Student: How does a binder suit a site where positively charged arginines and lysines lie among greasy patches? The target is small ribosomal subunit protein uS7 from a Planctomycetota bacterium, and the binder is a helical, 86-residue minibinder.

Target: MPHNHDNQPKPESIDEADQAAVTVNEDGSITIAQSGEVAKAPPAQQWTGIDLKPDARFGSMLASKFINCLMYDGKKATAECVFYAAMDQIADKMKADPLPIFEQALENVKPLVEVRSKRIGGANYQVPVEVNRKRQQTLAIRWILEAVRTRKGRPTAEKLAQELVDCYNKTGSTIQKRENTHRMAEANKAFAHFA

Starting binder: SLKMKMIRAGQALDLIGYAAKELEIIDDHQMFIEQYEEEKKNAKNPFEKEDAQDQINLHEYKKEAAIRQFRRIRRAYRMVMKKLLS

The predicted pose of the binder on its target:
Amino acid sequence: MPHNHDNQPKPESIDEADQAAVTVNEDGSITIAQSGEVAKAPPAQQWTGIDLKPDARFGSMLASKFINCLMYDGKKATAECVFYAAMDQIADKMKADPLPIFEQALENVKPLVEVRSKRIGGANYQVPVEVNRKRQQTLAIRWILEAVRTRKGRPTAEKLAQELVDCYNKTGSTIQKRENTHRMAEANKAFAHFA
Amino acid sequence: SLKMKMIRAGQALDLIGYAAKELEIIDDHQMFIEQYEEEKKNAKNPFEKEDAQDQINLHEYKKEAAIRQFRRIRRAYRMVMKKLLS
């Protein structure tokens, strides 16, 4: 293949590639590539040290993850008992297979956006940030478990069953948290370009 | 010439503004990193910890991109100032 060897020197370092992103024109204008053009998302890296297997009853990876998040002090058997008792209560309350109800309840809670604090001109503002599918699931599980742990006076399985039924019906405090988060993100959408 | 010196001075001022913008972007990502570091510290299970770390990694990547852009602008500023002062 012919090689272009006119007398233009080739850049020998990263500095020349960097210089191509910022050009000072002879008419006095300056051309700058936006940070977004050079900021490709890194490959997703899974950092989990947990070898997750489907749960024994339903064969569900989602149920298995939920049980692990429910677990205290490595006591998986206790968390399984609580989860499966809650699933039994859902089945009794709803007169239906509890697995699809559980899956839909989590889907209903998943946020599409969240807000993070940012300092602008000495004041703090809430900046909307899009939430990827993996974080959506993690937040949904966290919010359900937080709501369950805040309830008082009942066995954990009963509280979990009721919270999941509420989420399925798009009611309750966990759904309200999702809706409030989305409302706050919408109110602050003018700041989204900072995310 | 005088005309060229005025053009170079204008370019230098513009580049200072662009550099300041990149420094704001760097600071913004650093604030997000600190917020997700706190989330990671308070995580109640390995999945929450991993998710917070993924967010830290993303903002570190974006911060490094802004640092590289700042360096490009700084280099352009130095070249304009060299021409202005020659």
């Amino acid at each position: 293949m012919p090689h272009n060897h006119d007398n233009q020197p080739k850049p020998e370092s990263i500095d020349e590639a960097d210089q191509a992103a910022v050009t000072v024109n002879e008419d006095g204008s300056i051309t700058i590539a936006q940070s977004g053009e050079v900021a490709k998302a890194p490959p997703a890296q899974q950092w989990t040290g947990i070898d997750l297997k489907p749960d024994a009853r339903f064969g569900s990876m989602l149920a298995s993850k939920f049980i692990n998040c429910l677990m205290y002090d490595g006591k998986k058997a206790t968390a399984e008992c609580v989860f499966y008792a809650a699933m039994d209560q859902i089945a009794d309350k709803m007169k239906a297979d509890p697995l699809p109800i559980f899956e839909q309840a989590l889907e209903n809670v998943k946020p599409l956006v969240e807000v993070r604090s940012k300092r602008i001109g000495g004041a703090n503002y809430q900046v909307p940030v899009e939430v990827n599918r993996k974080r959506q699931q993690t937040l949904a599980i966290r919010w359900i478990l937080e709501a369950v742990r805040t309830r008082k006076g009942r066995p954990t399985a009963e509280k979990l069953a009721q919270e999941l039924v509420d989420c399925y019906n798009k009611t309750g405090s966990t759904i309200q948290k999702r809706e409030n988060t989305h409302r706050m993100a919408e109110a602050n959408k003018a700041f989204a370009h900072f995310a | 010439s005088l005309k060229m010196k005025m053009i170079r001075a204008g370019q230098a001022l513009d580049l200072i503004g662009y550099a300041a913008k990149e420094l704001e972007i760097i600071d913004d990502h650093q604030m997000f990193i600190e917020q997700y570091e706190e989330e990671k510290k308070n995580a109640k299970n390995p999945f929450e910890k991993e998710d917070a770390q993924d967010q830290i990694n993303l903002h570190e990547y974006k911060k490094e991109a802004a640092i590289r852009q700042f360096r490009r602008i700084r280099r352009a500023y130095r070249m304009v100032m060299k021409k202005l002062l020659s």

Tutor: It has to balance pairing charges against covering nonpolar surface. Every structure and binding effect we discuss is computed, not measured.

Student: The first trial makes two changes, E39D and Y61A. Binder Glu39, in helix 1, forms salt bridges with target Arg116, Arg135 and Arg142. Binder Tyr61, in helix 2, lies against the target's Ala39 to Pro42 loop and hydrogen-bonds to its backbone. How would the interaction change?

Tutor: It is predicted to weaken greatly, so the starting design remains the template, the best design so far. The variant cannot be placed reliably on the target. Shortening the acid and removing the ring could each be costly, but their effects aren't separated.

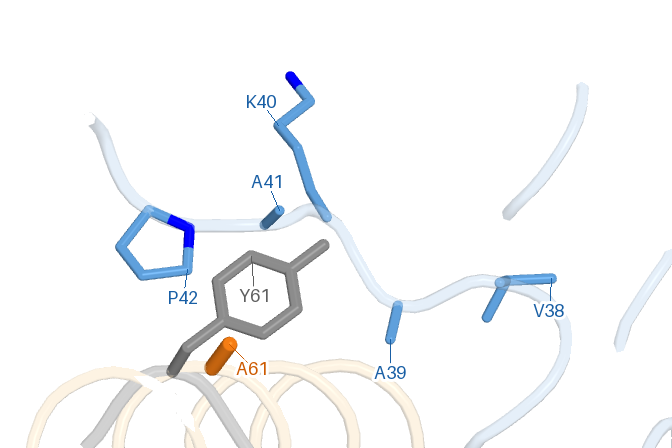
Y61A beside target Val38 to Pro42, with the old side chain gray, the new one orange and target residues blue. Only one of the repeated predictions is pictured each time, with dashes for its possible hydrogen bonds; the text goes by what most predictions agree on, which may be fewer bonds.

Student: Binder Tyr36, in helix 1, rests on target Arg116. Does Y36F give the target a stronger partner?

Tutor: Yes, a stronger predicted partner, and it becomes the template. Phe36 touches both target Arg116 and Arg135, although binder Glu50 loses a backbone hydrogen bond to target Trp47. Without its hydroxyl, the ring probably fits better against the two arginines.

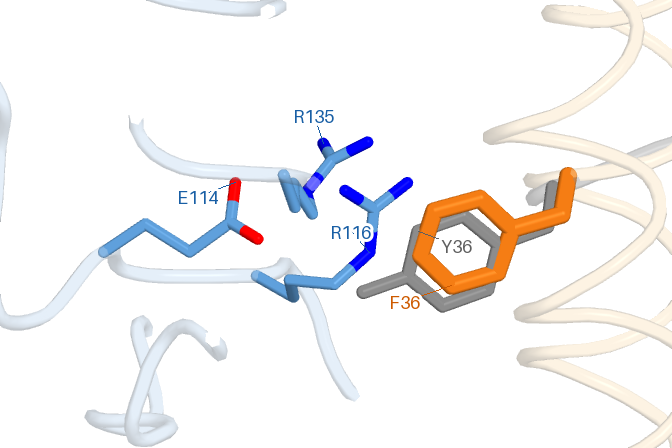
Y36F with target Glu114, Arg116 and Arg135.

Student: Binder Asn45, in the loop between the helices, touches target Cys69, while binder Ala65, in helix 2, has no consistent contact. Does the N45W, A65L variant bind more tightly?

Tutor: No, less tightly in the model. Trp45 meets target Leu145, Glu146 and Arg149, and Leu65 reaches target Ala39. The binder shifts, losing contact with target Ile50 and the bridge from its Glu39 to target Arg142. That displacement may be the cost, though neither change is isolated.

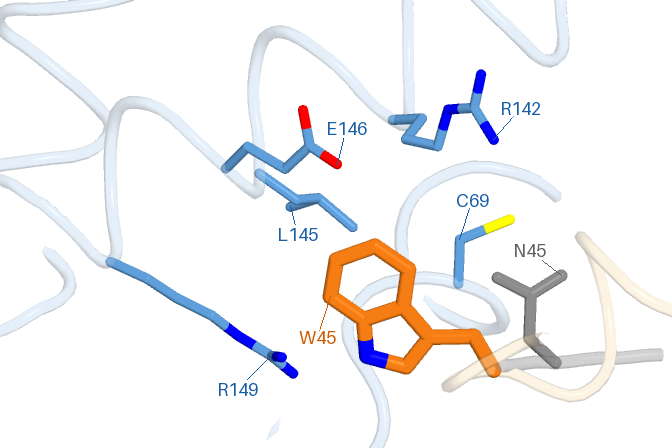
N45W with target Cys69, Leu145, Glu146 and Arg149.

Student: Binder Phe47, early in helix 2, nestles among target Ile50, Leu52, Lys65, Asn68 and Cys69. What would F47Y do to the interaction?

Tutor: It would weaken it, by the prediction. Tyr47 hydrogen-bonds to target Asn68 but leaves Ile50 and Leu52. The polar bond apparently doesn't repay the lost hydrophobic contact.

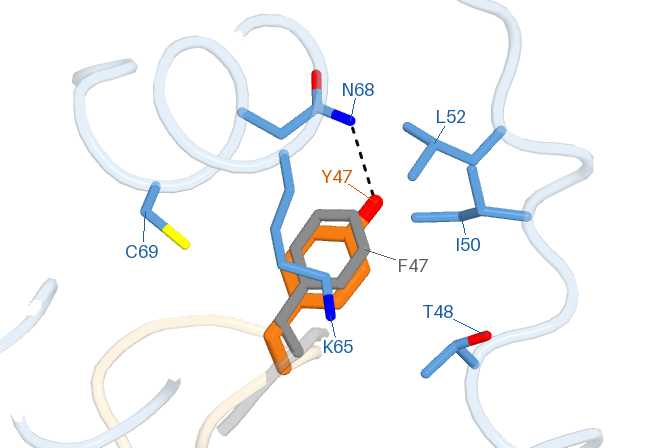
F47Y with target Ile50, Leu52, Lys65, Asn68 and Cys69.

Student: Binder Leu58, in helix 2, has no lasting hold on the target. Does L58N make a stronger partner?

Tutor: No, an equivalent one is predicted, so the template stays. Asn58 finds no stable contact either, which probably explains the tie.

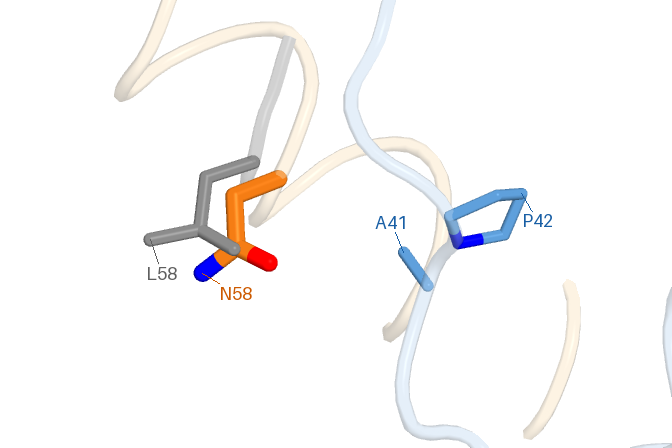
L58N with target Ala41 and Pro42.

Student: Back at binder Asn45, next to target Cys69, does N45F alone bind more tightly?

Tutor: No, the modelled binding is looser. Phe45 reaches target Tyr72 and Arg149, while the target's Ile50 contacts and its Arg142 bridge to binder Glu39 vanish again. Both aromatic replacements seem to pull this loop's neighbours out of place.

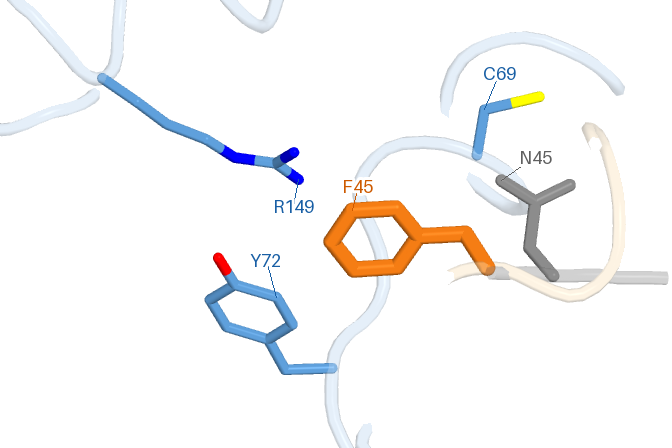
N45F with target Cys69, Tyr72 and Arg149.

Student: In helix 2, binder Asp54 pairs with target Lys134, and binder Tyr61 lies along target Lys40 to Pro43, hydrogen-bonding to the backbone. How would D54E with Y61F affect binding?

Tutor: The predicted binding likely wouldn't change, and neither is kept. Glu54 retains the salt bridge, and Phe61 retains the packing without the hydrogen bonds. Preserving the charge and the ring may be enough.

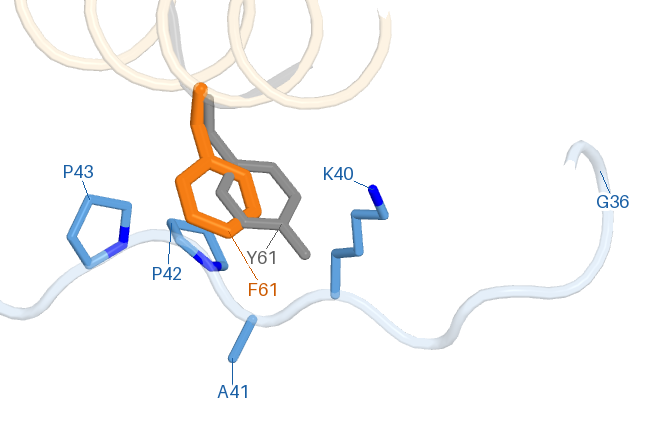
Y61F with target Lys40, Ala41, Pro42 and Pro43.

Student: Binder Asp28, in helix 1, bridges to target Lys118. Binder Glu50, in helix 2, touches target Thr48 and pairs with Lys134. Do D28T and E50D make a stronger partner?

Tutor: Yes, a stronger one as computed, and both enter the template. Asp50 keeps the same contacts. Thr28 hydrogen-bonds to target Lys118 and touches Phe194. Binder Glu24 and Ile25 also reach that ring, and binder His29 meets target Ala195, though Glu39 loses its bridge to target Arg135. The added packing at the target's C-terminus plausibly helps, but the credit belongs to the pair.

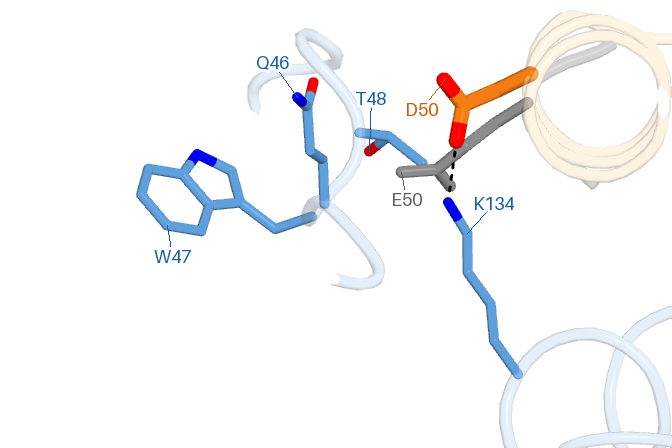
E50D with target Gln46, Trp47, Thr48 and Lys134.

Student: With binder Thr28 now touching target Lys118 and Phe194, does T28E bind more tightly?

Tutor: No, it is expected to bind less tightly. Glu28 forms a salt bridge with target Lys118, but binder positions 24, 25 and 28 all lose target Phe194. Neither acid at position 28 reaches that ring, suggesting that threonine's compact packing is worth more than a charge pair.

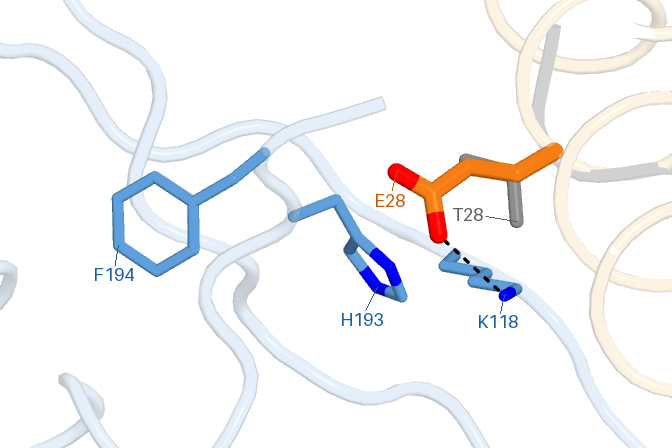
T28E with target Lys118, His193 and Phe194.

Student: Binder Arg72, in helix 2, touches target Asp18 and Val22, hydrogen-bonding to the former's backbone. How would R72L alter the interaction?

Tutor: Probably not at all, the prediction says. Leu72 lies against target Ala21, Val22 and Ser35, while contacts elsewhere are both gained and lost. These may cancel out, and the template keeps arginine.

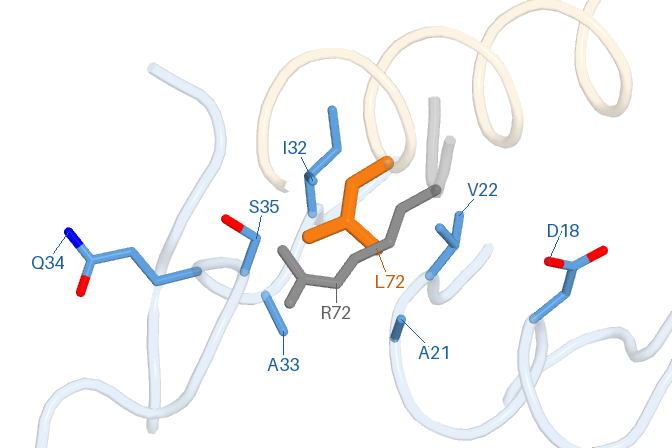
R72L with target Asp18, Ala21, Val22 and Ser35.

Student: In helix 1, binder Asp27 grazes target Lys118, and binder Met31 leans on it. Do D27E and M31P give a stronger partner?

Tutor: No, a far weaker predicted partner. Glu27 makes a backbone hydrogen bond to that lysine, Pro31 hardly reaches it, and nearby binder residues lose contacts with target Val129, Phe194 and Ala195. Proline lacks the backbone hydrogen a helix needs, making it the likelier culprit, though it isn't tested alone.

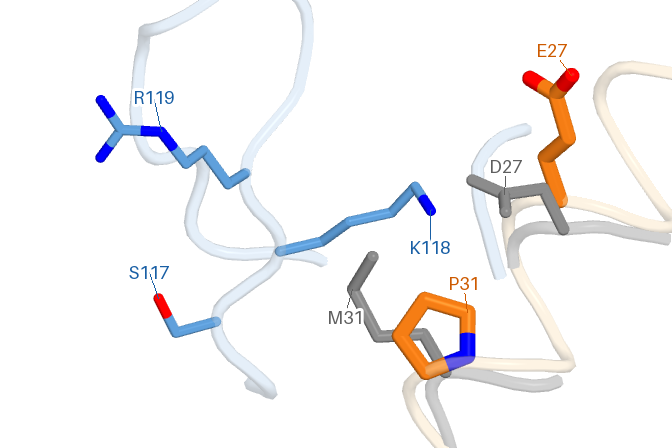
M31P and D27E with target Ser117, Lys118 and Arg119.

Student: Binder Phe36 sits against target Arg116 and Arg135. Does F36W bind more tightly?

Tutor: No, far less tightly in the model. Trp36 still touches both arginines, but binder Glu24, Ile25 and His29 let go of the target's C-terminus. The larger ring may lever helix 1 away, consistent with phenylalanine also beating tyrosine.

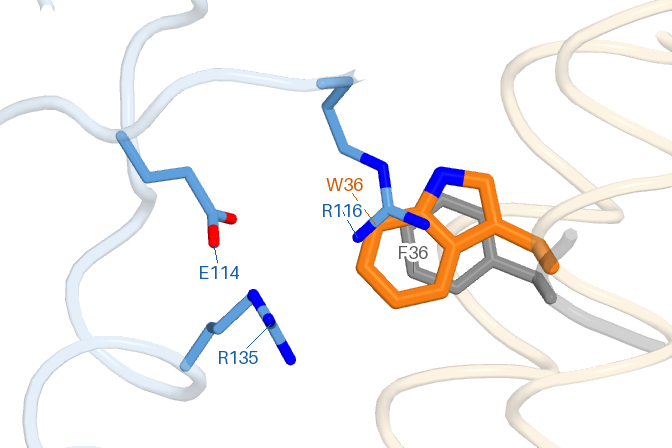
F36W with target Glu114, Arg116 and Arg135.

Student: Binder Asp27 only brushes target Lys118, while binder Glu48, in helix 2, pairs with target Arg142. What would D27S with E48D do?

Tutor: They would likely leave predicted binding unchanged, so neither is carried forward. Ser27 remains marginal, Asp48 keeps the bridge, and binder Asp51 also pairs with target Arg142. Either acid seems adequate at position 48.

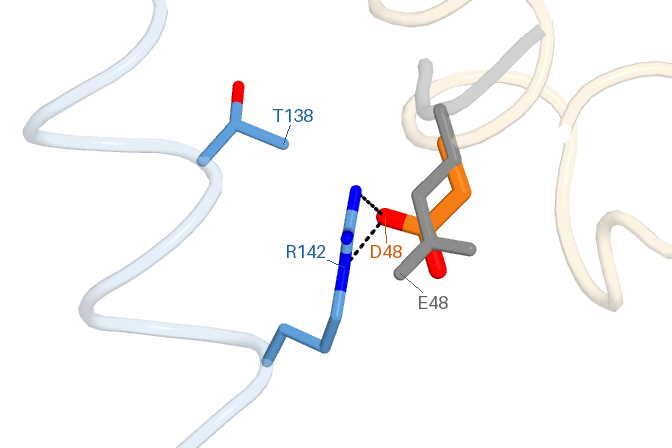
E48D with target Thr138 and Arg142.

Student: Binder Ile73, in helix 2, scarcely contacts target Val22. Does I73M make a stronger partner?

Tutor: No, a comparable one as computed, and the template stands. Met73 reaches target Ile32, and binder Arg72 pairs with target Glu37. The contacts don't explain why these gains bring no benefit.

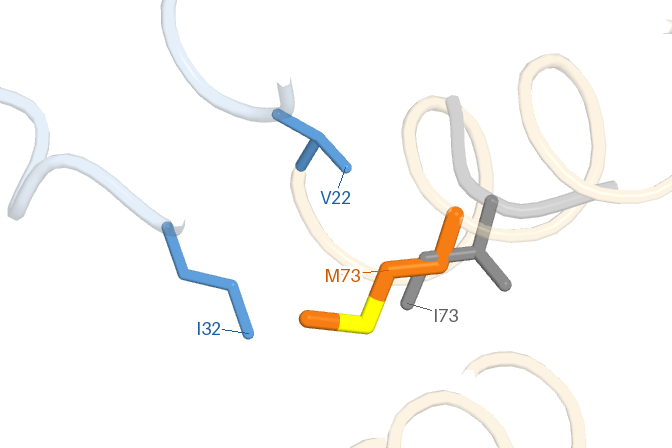
I73M with target Val22 and Ile32.

Student: Binder Phe32, in helix 1, covers target Arg116, Val127 and Val129. Does F32L bind more tightly?

Tutor: Yes, tighter binding is predicted, and this becomes the template. Leu32 keeps target Arg116 and Val129 but gives up Val127, while binder Glu39 regains its bridge to target Arg135. A smaller hydrophobic side chain may let the helix settle better against the target's strands.

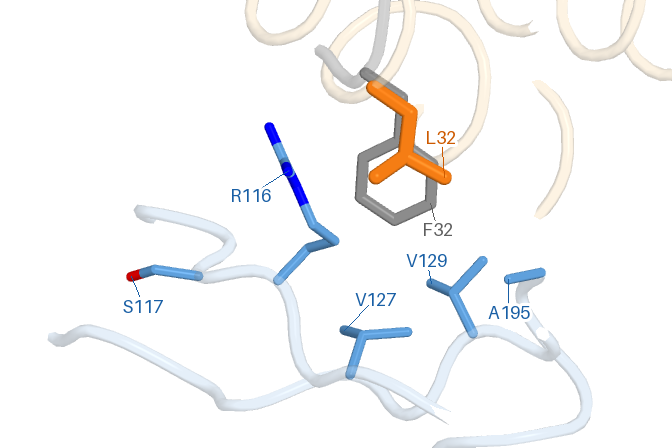
F32L with target Arg116, Val127 and Val129.

Student: How would L32R change things, given that binder Leu32 touches target Arg116 and Val129?

Tutor: It would greatly weaken the modelled interaction. Arg32 hydrogen-bonds to the backbone of target Ser117, but the binder moves, losing contacts from its Asp27, Gln35 and Gln55 to target Lys118, Arg116 and Arg135, respectively. A positive charge probably sits badly between a valine and another arginine.

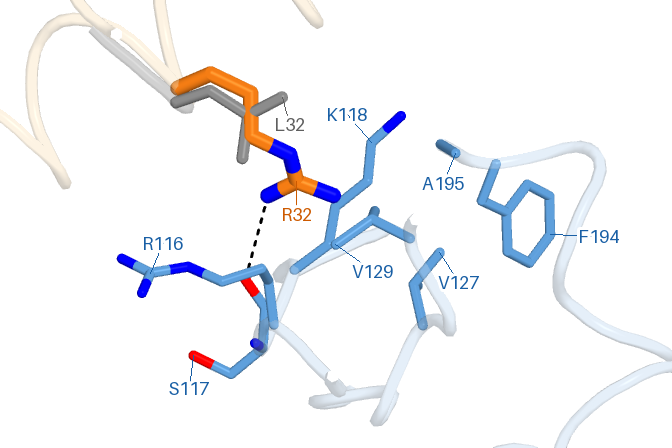
L32R with target Arg116, Ser117, Lys118 and Val129.

Student: Binder Tyr61 lies along target Ala39 to Pro43 and hydrogen-bonds to the Lys40 backbone. Does Y61F alone give a stronger partner?

Tutor: No, an equivalent one by prediction, so tyrosine stays. Phe61 still covers target Lys40, Ala41 and Pro42, suggesting that the hydroxyl is dispensable.

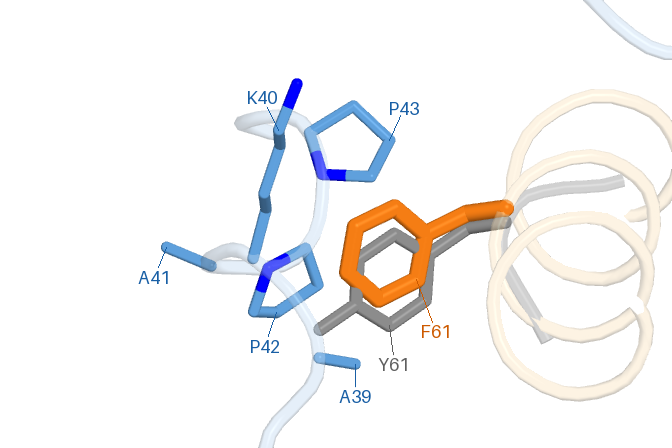
Y61F with target Ala39 to Pro43.

Student: Which design is best overall?

Tutor: The one carrying D28T, F32L, Y36F and E50D. It is predicted to bind far better than the start, with a confidently modelled interface.

Final binder: SLKMKMIRAGQALDLIGYAAKELEIIDTHQMLIEQFEEEKKNAKNPFEKDDAQDQINLHEYKKEAAIRQFRRIRRAYRMVMKKLLS

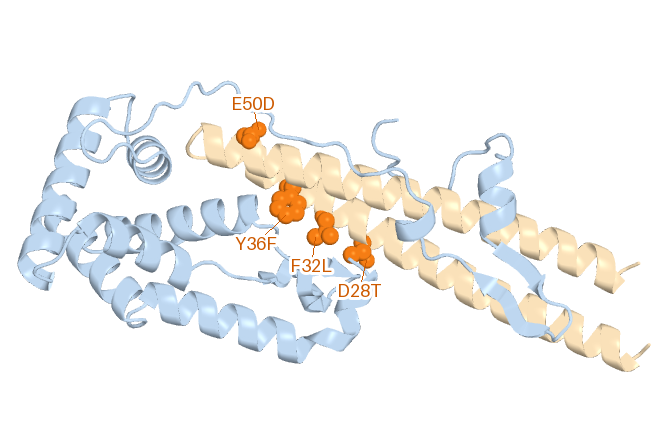
The final complex, with the target pale blue, the binder pale orange and side chains that differ from the start as orange spheres.

Student: What does this target want from a binder?

Tutor: The predictions favor acids at binder positions 39, 48, 50 and 51, facing target Arg116, Lys134, Arg135 and Arg142, although none is tested alone. Beside them, they favor nonpolar side chains of the appropriate size: leucine at 32, phenylalanine at 36, and phenylalanine at 47 against target Ile50 and Leu52. Threonine suits binder position 28, near target Phe194, and either tyrosine or phenylalanine serves at 61. Binder positions 58, 72 and 73 tolerate the replacements tried.

They disfavor aromatic bulk at binder position 45, tryptophan at 36, tyrosine at 47, glutamate at 28, arginine at 32 and probably proline within helix 1. A new hydrogen bond or salt bridge tends not to pay here when it displaces hydrophobic packing.